# A nanobody on the helical face of a DUF664 protein

The surface covered by this nanobody lay mainly on the helices of its target, a DUF664 domain-containing protein from Amycolatopsis, and mixed hydrophobic patches with charged side chains. All structures and effects on binding came from computation, not from experiment.

Target sequence: MPDRWSEDLFDSPFAGGTTWDVAGHTVIGAIEPAMIPVLRQGSEAVVHSAEGRIAEHRSGGPAPWDGSTLRTPMIWRAIHRSVMDELRDPRVDAELTWSIRATHAEFLGQLPASGGVVRLDTAEQVEIWLHALYDHHLLAHEIVGKPLDELPEEPDGDCAMSMWCQHTMSKIGAAADRAKPPRG

Starting nanobody: QVQLQESGGGLEQPGGSLRLSCATSGVSFIVPFMGWYRQAPGKQRELVATFIGVGGIVYADFVEGRFTISRDNAKNTVYLQMNGLRPEDTAVYYCHAGVFGLDTPPEGRYWGQGTQVTVSS

Predicted structure:
Amino acid sequence: MPDRWSEDLFDSPFAGGTTWDVAGHTVIGAIEPAMIPVLRQGSEAVVHSAEGRIAEHRSGGPAPWDGSTLRTPMIWRAIHRSVMDELRDPRVDAELTWSIRATHAEFLGQLPASGGVVRLDTAEQVEIWLHALYDHHLLAHEIVGKPLDELPEEPDGDCAMSMWCQHTMSKIGAAADRAKPPRG
Amino acid sequence: QVQLQESGGGLEQPGGSLRLSCATSGVSFIVPFMGWYRQAPGKQRELVATFIGVGGIVYADFVEGRFTISRDNAKNTVYLQMNGLRPEDTAVYYCHAGVFGLDTPPEGRYWGQGTQVTVSS
Repeated sequence: MPDRWSEDLFDSPFAGGTTWDVAGHTVIGAIEPAMIPVLRQGSEAVVHSAEGRIAEHRSGGPAPWDGSTLRTPMIWRAIHRSVMDELRDPRVDAELTWSIRATHAEFLGQLPASGGVVRLDTAEQVEIWLHALYDHHLLAHEIVGKPLDELPEEPDGDCAMSMWCQHTMSKIGAAADRAKPPRG
Repeated sequence: QVQLQESGGGLEQPGGSLRLSCATSGVSFIVPFMGWYRQAPGKQRELVATFIGVGGIVYADFVEGRFTISRDNAKNTVYLQMNGLRPEDTAVYYCHAGVFGLDTPPEGRYWGQGTQVTVSS
């Protein structure tokens, strides 16, 4: 771990409460501690929803997505808008559901028990964080009721979580690129 | 600006093998679907094999254990090892990425140009 976080890496007005840097091959982040319960609650809801859909697959499968919002958990509505054709195959749906549950379960295990310091030592951990944060981004849009293709022109209180997720994913991605071994 | 470049197609005998490669570039963060589709003349494009999310894999039923999808993250490359080739495997094989765009929809789906696989009796 670096001896100090560099505040100079935090140069965006949308980066409130999240700072990311590199120590050797490790991506290290500092997240506003108040965000940790928010991320935990959201990911617990995703796991619960995914477990419900897994149970449906075991008992003969849910119907493929049909546009109905009454029977489809919030996260699946957002995903269906993005990748509908793939999810018409129930095997793709089932495998994605397993992947989402596993990702958020692992993400929950990566959240700090206290404070907001996060250490991502492997590329797999980085992938888990990027996928989990993207799902949080999707959930934030569903909660506000705004489609992904109607992103706000300016930051507002209703979209603060979505924008925080986007900014945090960008910072993690940039740090991960610096953490990789040089290729030449 | 996602770019997918396939290679490895060609002519093969029944029972033979080919390894398809797909080099990816311009992908920044999230690729929930990454894999292979195929299209035979006069038929619709169909899934062959794909990675899903973190660690998930789906194969089409017609693969019957003959093909294996794999990846090398250091090279940003996805592979399809095709063994036990049959004449009905003759098709153009497309690399496919389902990418979630953060800034600019619709960035959901990207395709390579395709590589021809021909299995002649």

Residues are numbered sequentially along each chain, not by an antibody scheme. At the outset, the nanobody's CDR1 and CDR3 loops met around target Tyr134, while CDR2 lay along target Val92, Glu95 and Ser99. Each variant was made from the best design so far, called the template, and compared with it.

## 1. Gly53Thr

Gly53, in CDR2, only grazed target Ser99 and His131. The threonine variant was predicted to bind less strongly than the template and was set aside. It could not be placed reliably on the target, so the cause remained uncertain, though a branched side chain may have strained the loop.

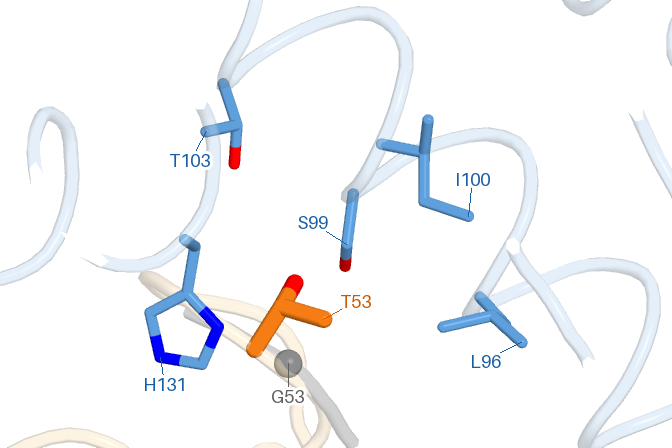
Gly53Thr near target Ser99 and His131, with the old side chain in gray, the new one in orange and target residues in blue. Here and below, any dashes link polar atoms that lie close in one sampled model; only those that persist from model to model count as bonds in the text.

## 2. Gly55Lys

Gly55, also in CDR2, had no stable contact with the target. With lysine in its place, predicted binding was greatly enhanced, and the variant became the template.

Lys55 lay against target Trp98 and Ala102, formed salt bridges with Glu106 and Glu124, and made a backbone hydrogen bond to Ser99. Nearby, the nanobody's Ile52 gained a backbone hydrogen bond to target Ser99, and its Val54 reached target Ile128. Lysine probably suited the site because its hydrocarbon stem could cover nonpolar surface while its amine met the acids.

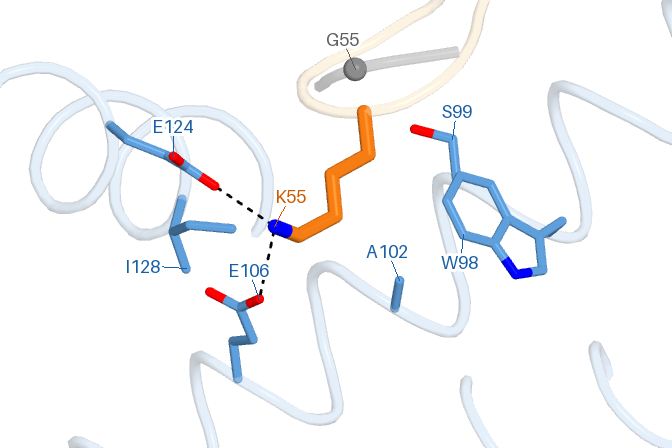
Gly55Lys with target Trp98, Ala102, Glu106 and Glu124.

## 3. Val54Gly and Val58Ala

In CDR2, Val54 rested on target Glu127, Ile128 and His131, and Val58 on target Val92 and Glu95. The computed effect of shortening both was strongly unfavorable, and the template was kept. No dependable model of the complex emerged. Lost packing and a more flexible loop were plausible causes, but this variant could not separate the substitutions.

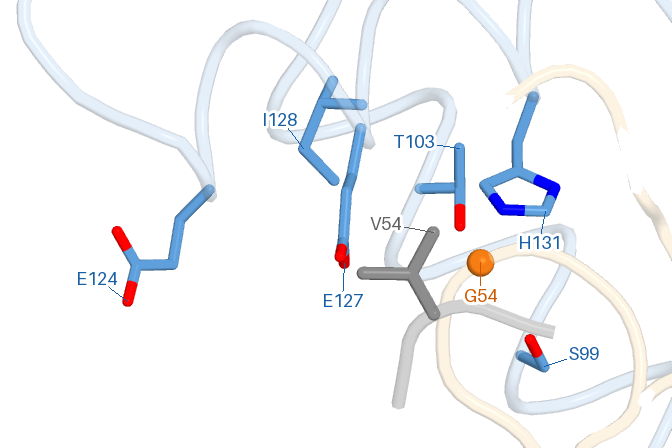
Val54Gly beside target Glu127, Ile128 and His131.

## 4. Gly26Arg and Gly98Leu

Neither Gly26 in CDR1 nor Gly98 in CDR3 touched the target consistently. The variant was predicted to bind more strongly than the template and replaced it.

The nanobody shifted position, bringing its Asn73 against target Ala123. Arg26 formed a salt bridge with target Glu127, whereas Leu98 found no steady partner. The new charge pair offered a likely explanation, although Leu98 might have helped by shaping its loop.

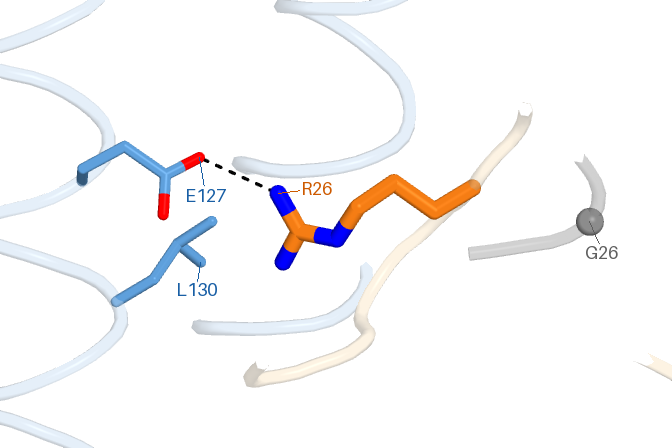
Gly26Arg near target Glu127 and Leu130, with the old binder laid onto the new pose.

## 5. Gly53Tyr and Leu102Arg

Gly53 skimmed target Ser99 and His131. Leu102, in CDR3, lay against target Tyr134 and Met169 and made a backbone hydrogen bond to Gln166. With both replaced, modelled binding appeared diminished, so neither substitution was retained.

Tyr53 reached target Leu96, Ile100, Thr103, His131 and Asp135, hydrogen bonding to the last. Arg102 traded the leucine's contacts for a hydrogen bond to the backbone of target Ser170. The nanobody's Val54 also lost its hold on target Ser99 and His131, and its Lys55 left target Trp98. The added contacts apparently did not repay these losses.

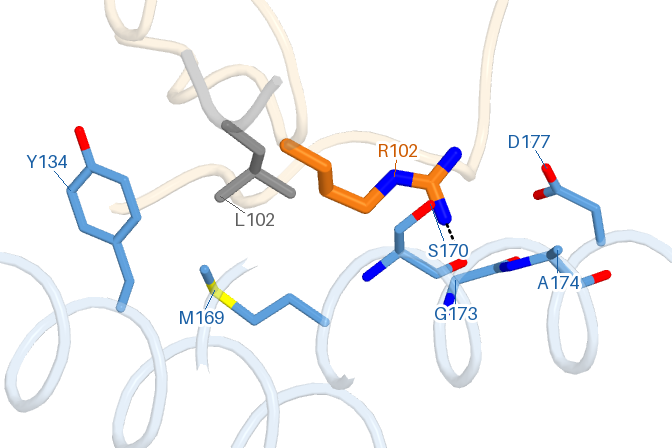
Leu102Arg among target Tyr134, Met169 and Ser170.

## 6. Lys55Arg

Lys55 engaged target Trp98, Ser99, Ala102, Glu106 and Glu124. The predicted effect of arginine on binding was unfavorable, and lysine stayed.

Arg55 preserved both salt bridges and the contact with Trp98, but lost the packing against Ala102 and Glu106 and the backbone hydrogen bond to Ser99. The site thus seemed to select for shape as well as charge, accommodating a slim amine better than a broad guanidinium group.

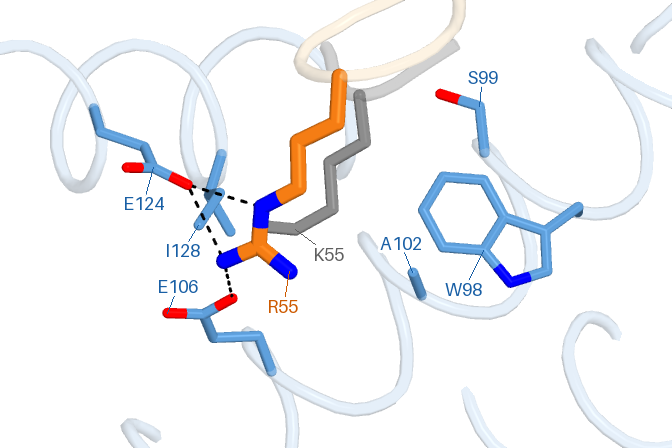
Lys55Arg with target Trp98, Ser99, Glu106 and Glu124.

## 7. Ile52Val and Gly101Tyr

Ile52, in CDR2, covered target Val92, Glu95 and Leu96 and bonded through its backbone to Ser99. Gly101, in CDR3, brushed target Tyr134. The variant was expected to bind more strongly than the template, and both substitutions were carried forward.

Val52 gave up only the Val92 contact, and Tyr101 still scarcely met Tyr134. The gains lay elsewhere: nanobody Arg26 paired with target Asp177, while nanobody Val58 and the backbone of Tyr59 engaged target Arg91. The nanobody may have settled more snugly, but neither substitution could be credited alone.

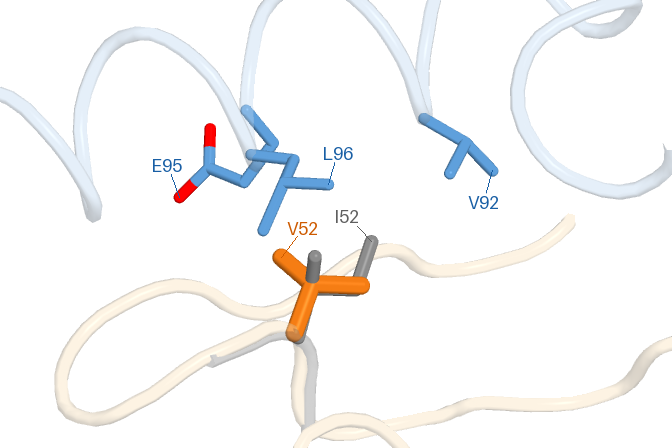
Ile52Val beside target Val92, Glu95 and Leu96.

## 8. Pro32Leu and Val58Ala

Pro32, in CDR1, lightly touched target His131, and Val58 spanned target Arg91, Val92 and Glu95. In the presence of both substitutions, predicted binding appeared essentially unaffected, and the template stood.

Leu32 and the nanobody's Leu98 reached target Val83, while Ala58 kept only Val92. The links from nanobody Arg26 to target Asp177 and from nanobody Tyr59 to target Arg91 disappeared, so gains and losses may have cancelled. Tolerance of Ala58 here pointed to Val54Gly as the likelier liability in variant 3.

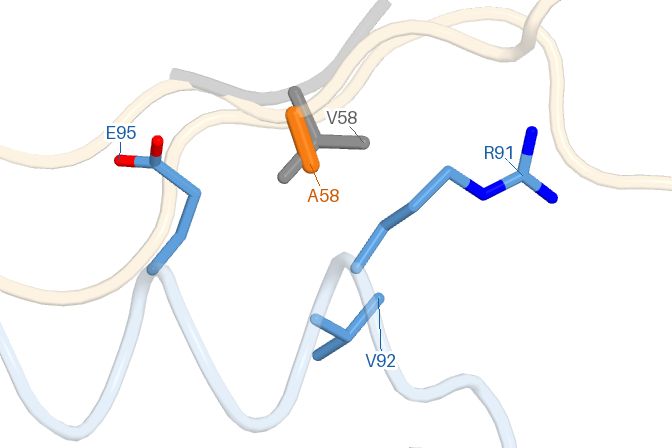
Val58Ala next to target Arg91, Val92 and Glu95.

## 9. Phe33Ile and Phe100Val

Phe33, in CDR1, covered target Val83, Glu86, Val92 and Leu96, and Phe100, in CDR3, met target Ser82 and Tyr134. The computed effect on binding was close to nil, and the variant was not adopted.

Ile33 retained only Val83 and Val100 only Tyr134, and the nanobody's Arg26 lost its salt bridge to target Asp177. Two nanobody leucines perhaps compensated, Leu98 reaching target Ser82 and Leu102 reaching target Leu130.

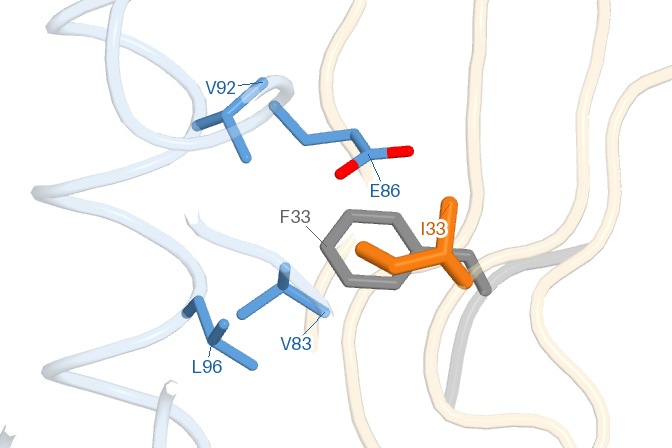
Phe33Ile with target Val83, Glu86, Val92 and Leu96.

## 10. Val27His and Val58Phe

Val27, in CDR1, made glancing contact with target Asp177, while Val58 lay across target Arg91, Val92 and Glu95. The variant was predicted to bind about as strongly as the template, which was retained.

His27 remained peripheral. Phe58 kept Arg91 and Val92 but not Glu95, and hydrogen bonds from nanobody Tyr59 and Arg109 to the target were lost. Position 58 seemed permissive about size, with no evident reward for bulk.

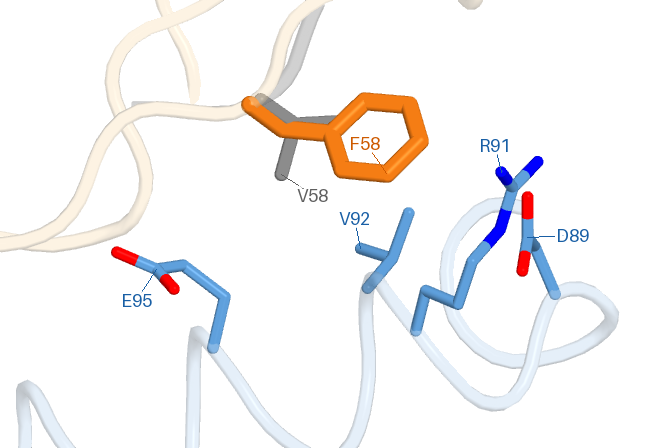
Val58Phe near target Arg91, Val92 and Glu95.

## 11. Ile30Asn and Val52Ile

Ile30, in CDR1, sat against target Leu130, His131 and Tyr134. Val52 touched target Glu95 and Leu96 and bonded through its backbone to Ser99. With these substitutions, modelled binding was sharply diminished, and the template was unchanged.

Asn30 lost Leu130, while Ile52 regained target Val92. Nanobody Val58 parted from target Arg91, and nanobody Glu107 from target Ser82. Since earlier templates had carried Ile52, suspicion fell mainly on the polar amide placed against a largely hydrophobic patch, though the reversion may have contributed.

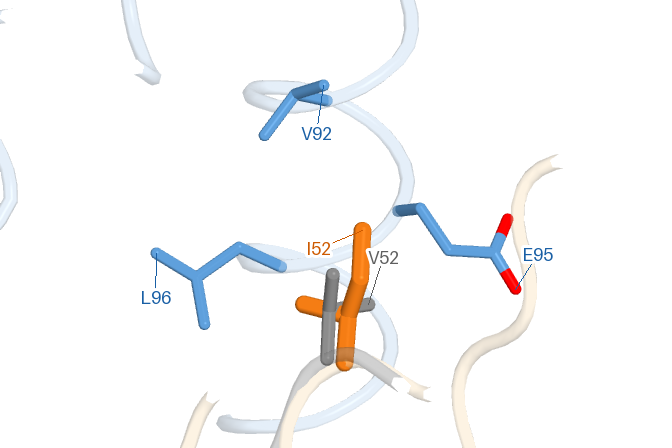
Val52Ile against target Val92, Glu95 and Leu96.

## 12. Gly56Asp

Gly56, in CDR2, lay just within reach of target Glu95, Trp98 and Ser99. The predicted effect of aspartate was unfavorable, and glycine was kept.

Asp56 hydrogen bonded to Ser99 but brought its negative charge close to Glu95. The nanobody's Val52 and Val54 lost their backbone hydrogen bonds to Ser99, and its Lys55 slipped off Trp98. Charge repulsion and a disturbed loop probably outweighed the new bond.

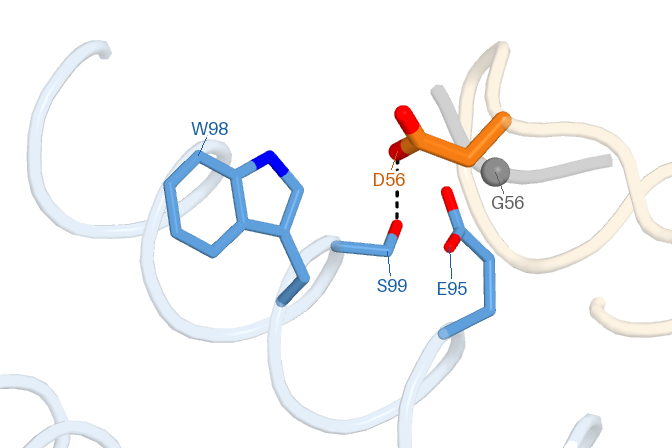
Gly56Asp beside target Glu95, Trp98 and Ser99.

## 13. Ile30Ser and Gly53Glu

Ile30 rested on target Leu130, His131 and Tyr134, and Gly53 grazed target Leu96, Ser99 and His131. The variant was computed to bind less strongly than the template and was dropped.

Ser30 kept only Tyr134, and nanobody Ser28 lost its hydrogen bond to target Asp177. Glu53 fitted against target Leu96, Ser99 and Ile100 and hydrogen bonded to His131. Either the reduced hydrophobic cover or the cost of burying a carboxylate could have explained the decline.

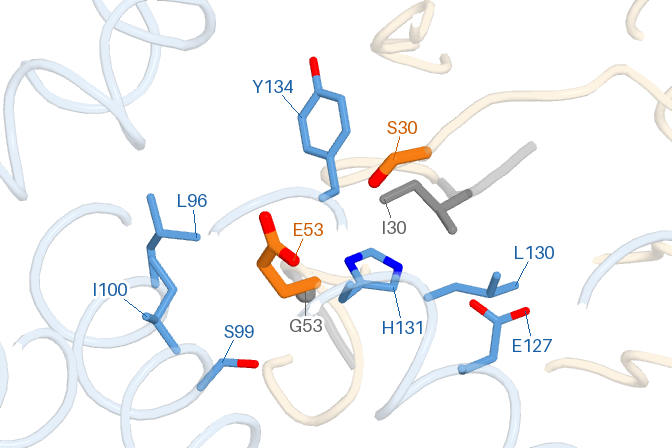
Gly53Glu and Ile30Ser with target Leu96, Ser99, Leu130, His131 and Tyr134.

## 14. Asp103Lys

Asp103, in CDR3, had only marginal contact with target Gln166 and Ser170. After the charge reversal, predicted binding appeared unaffected, and the template remained.

Lys103 found no lasting partner, and nanobody Ser28 lost its hydrogen bond to target Asp177. Position 103 was probably too exposed for its charge to matter much.

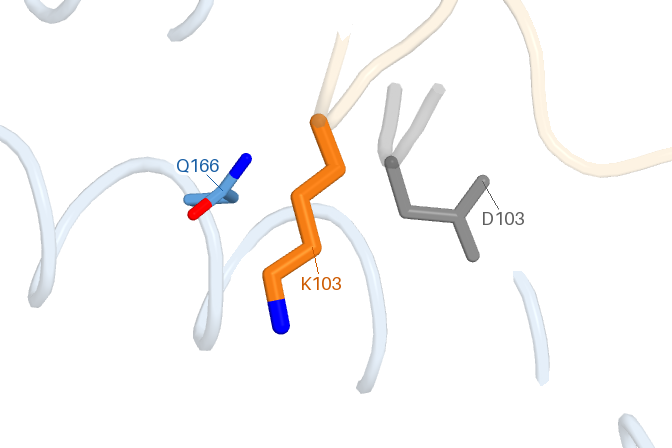
Asp103Lys near target Gln166, with the old binder laid onto the new pose.

## 15. Ser28Gly and Lys55Ala

Ser28, in CDR1, hydrogen bonded to target Asp177. Lys55 contacted target Trp98, Ser99 and Ala102 and paired with Glu106 and Glu124. The computed effect on binding was unfavorable, and neither substitution was kept.

Gly28 made no steady contact, Ala55 merely brushed Ser99, and nanobody Arg26 lost its salt bridge to Asp177. Removal of the lysine was the likelier cause, since the Ser28 bond had vanished in variant 14 without apparent cost.

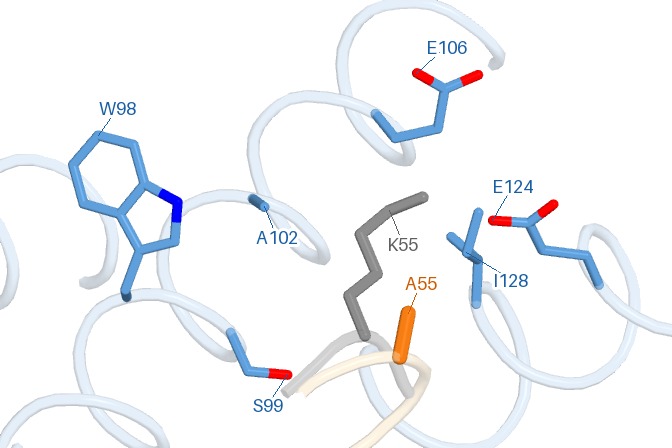
Lys55Ala with target Trp98, Ser99, Glu106 and Glu124.

## What the target favored

The best design was variant 7, which carried Gly26Arg, Ile52Val, Gly55Lys, Gly98Leu and Gly101Tyr. Its interface was modelled with confidence, and it was predicted to bind far more strongly than the starting nanobody.

Final nanobody: QVQLQESGGGLEQPGGSLRLSCATSRVSFIVPFMGWYRQAPGKQRELVATFVGVKGIVYADFVEGRFTISRDNAKNTVYLQMNGLRPEDTAVYYCHALVFYLDTPPEGRYWGQGTQVTVSS

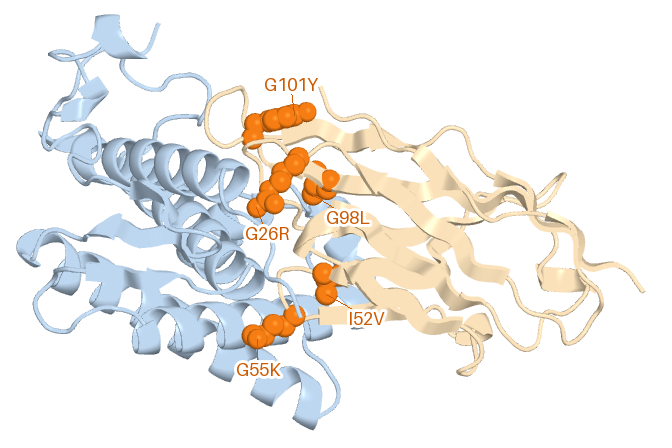
The whole final complex, with the target in pale blue, the binder in pale orange and side chains that differ from the start as orange spheres.

The predictions most clearly favored lysine at nanobody position 55, lying across target Trp98 and reaching Glu106 and Glu124. Around it, they favored small aliphatic residues at 52 and 54, whose backbones bonded to target Ser99, and glycine at 53 and 56. Less certainly, because the substitutions came in pairs, they favored hydrophobic side chains at 30, against target Leu130 and Tyr134, and at 102, against target Met169, with arginine at 26 near target Asp177. Nanobody positions 27, 32, 33, 58, 100 and 103 appeared more tolerant.

The models argued against an acid beside target Glu95, a polar residue at nanobody position 30, removal of the side chain at 54, and any added contact that came at the expense of CDR2's backbone hydrogen bonds to target Ser99.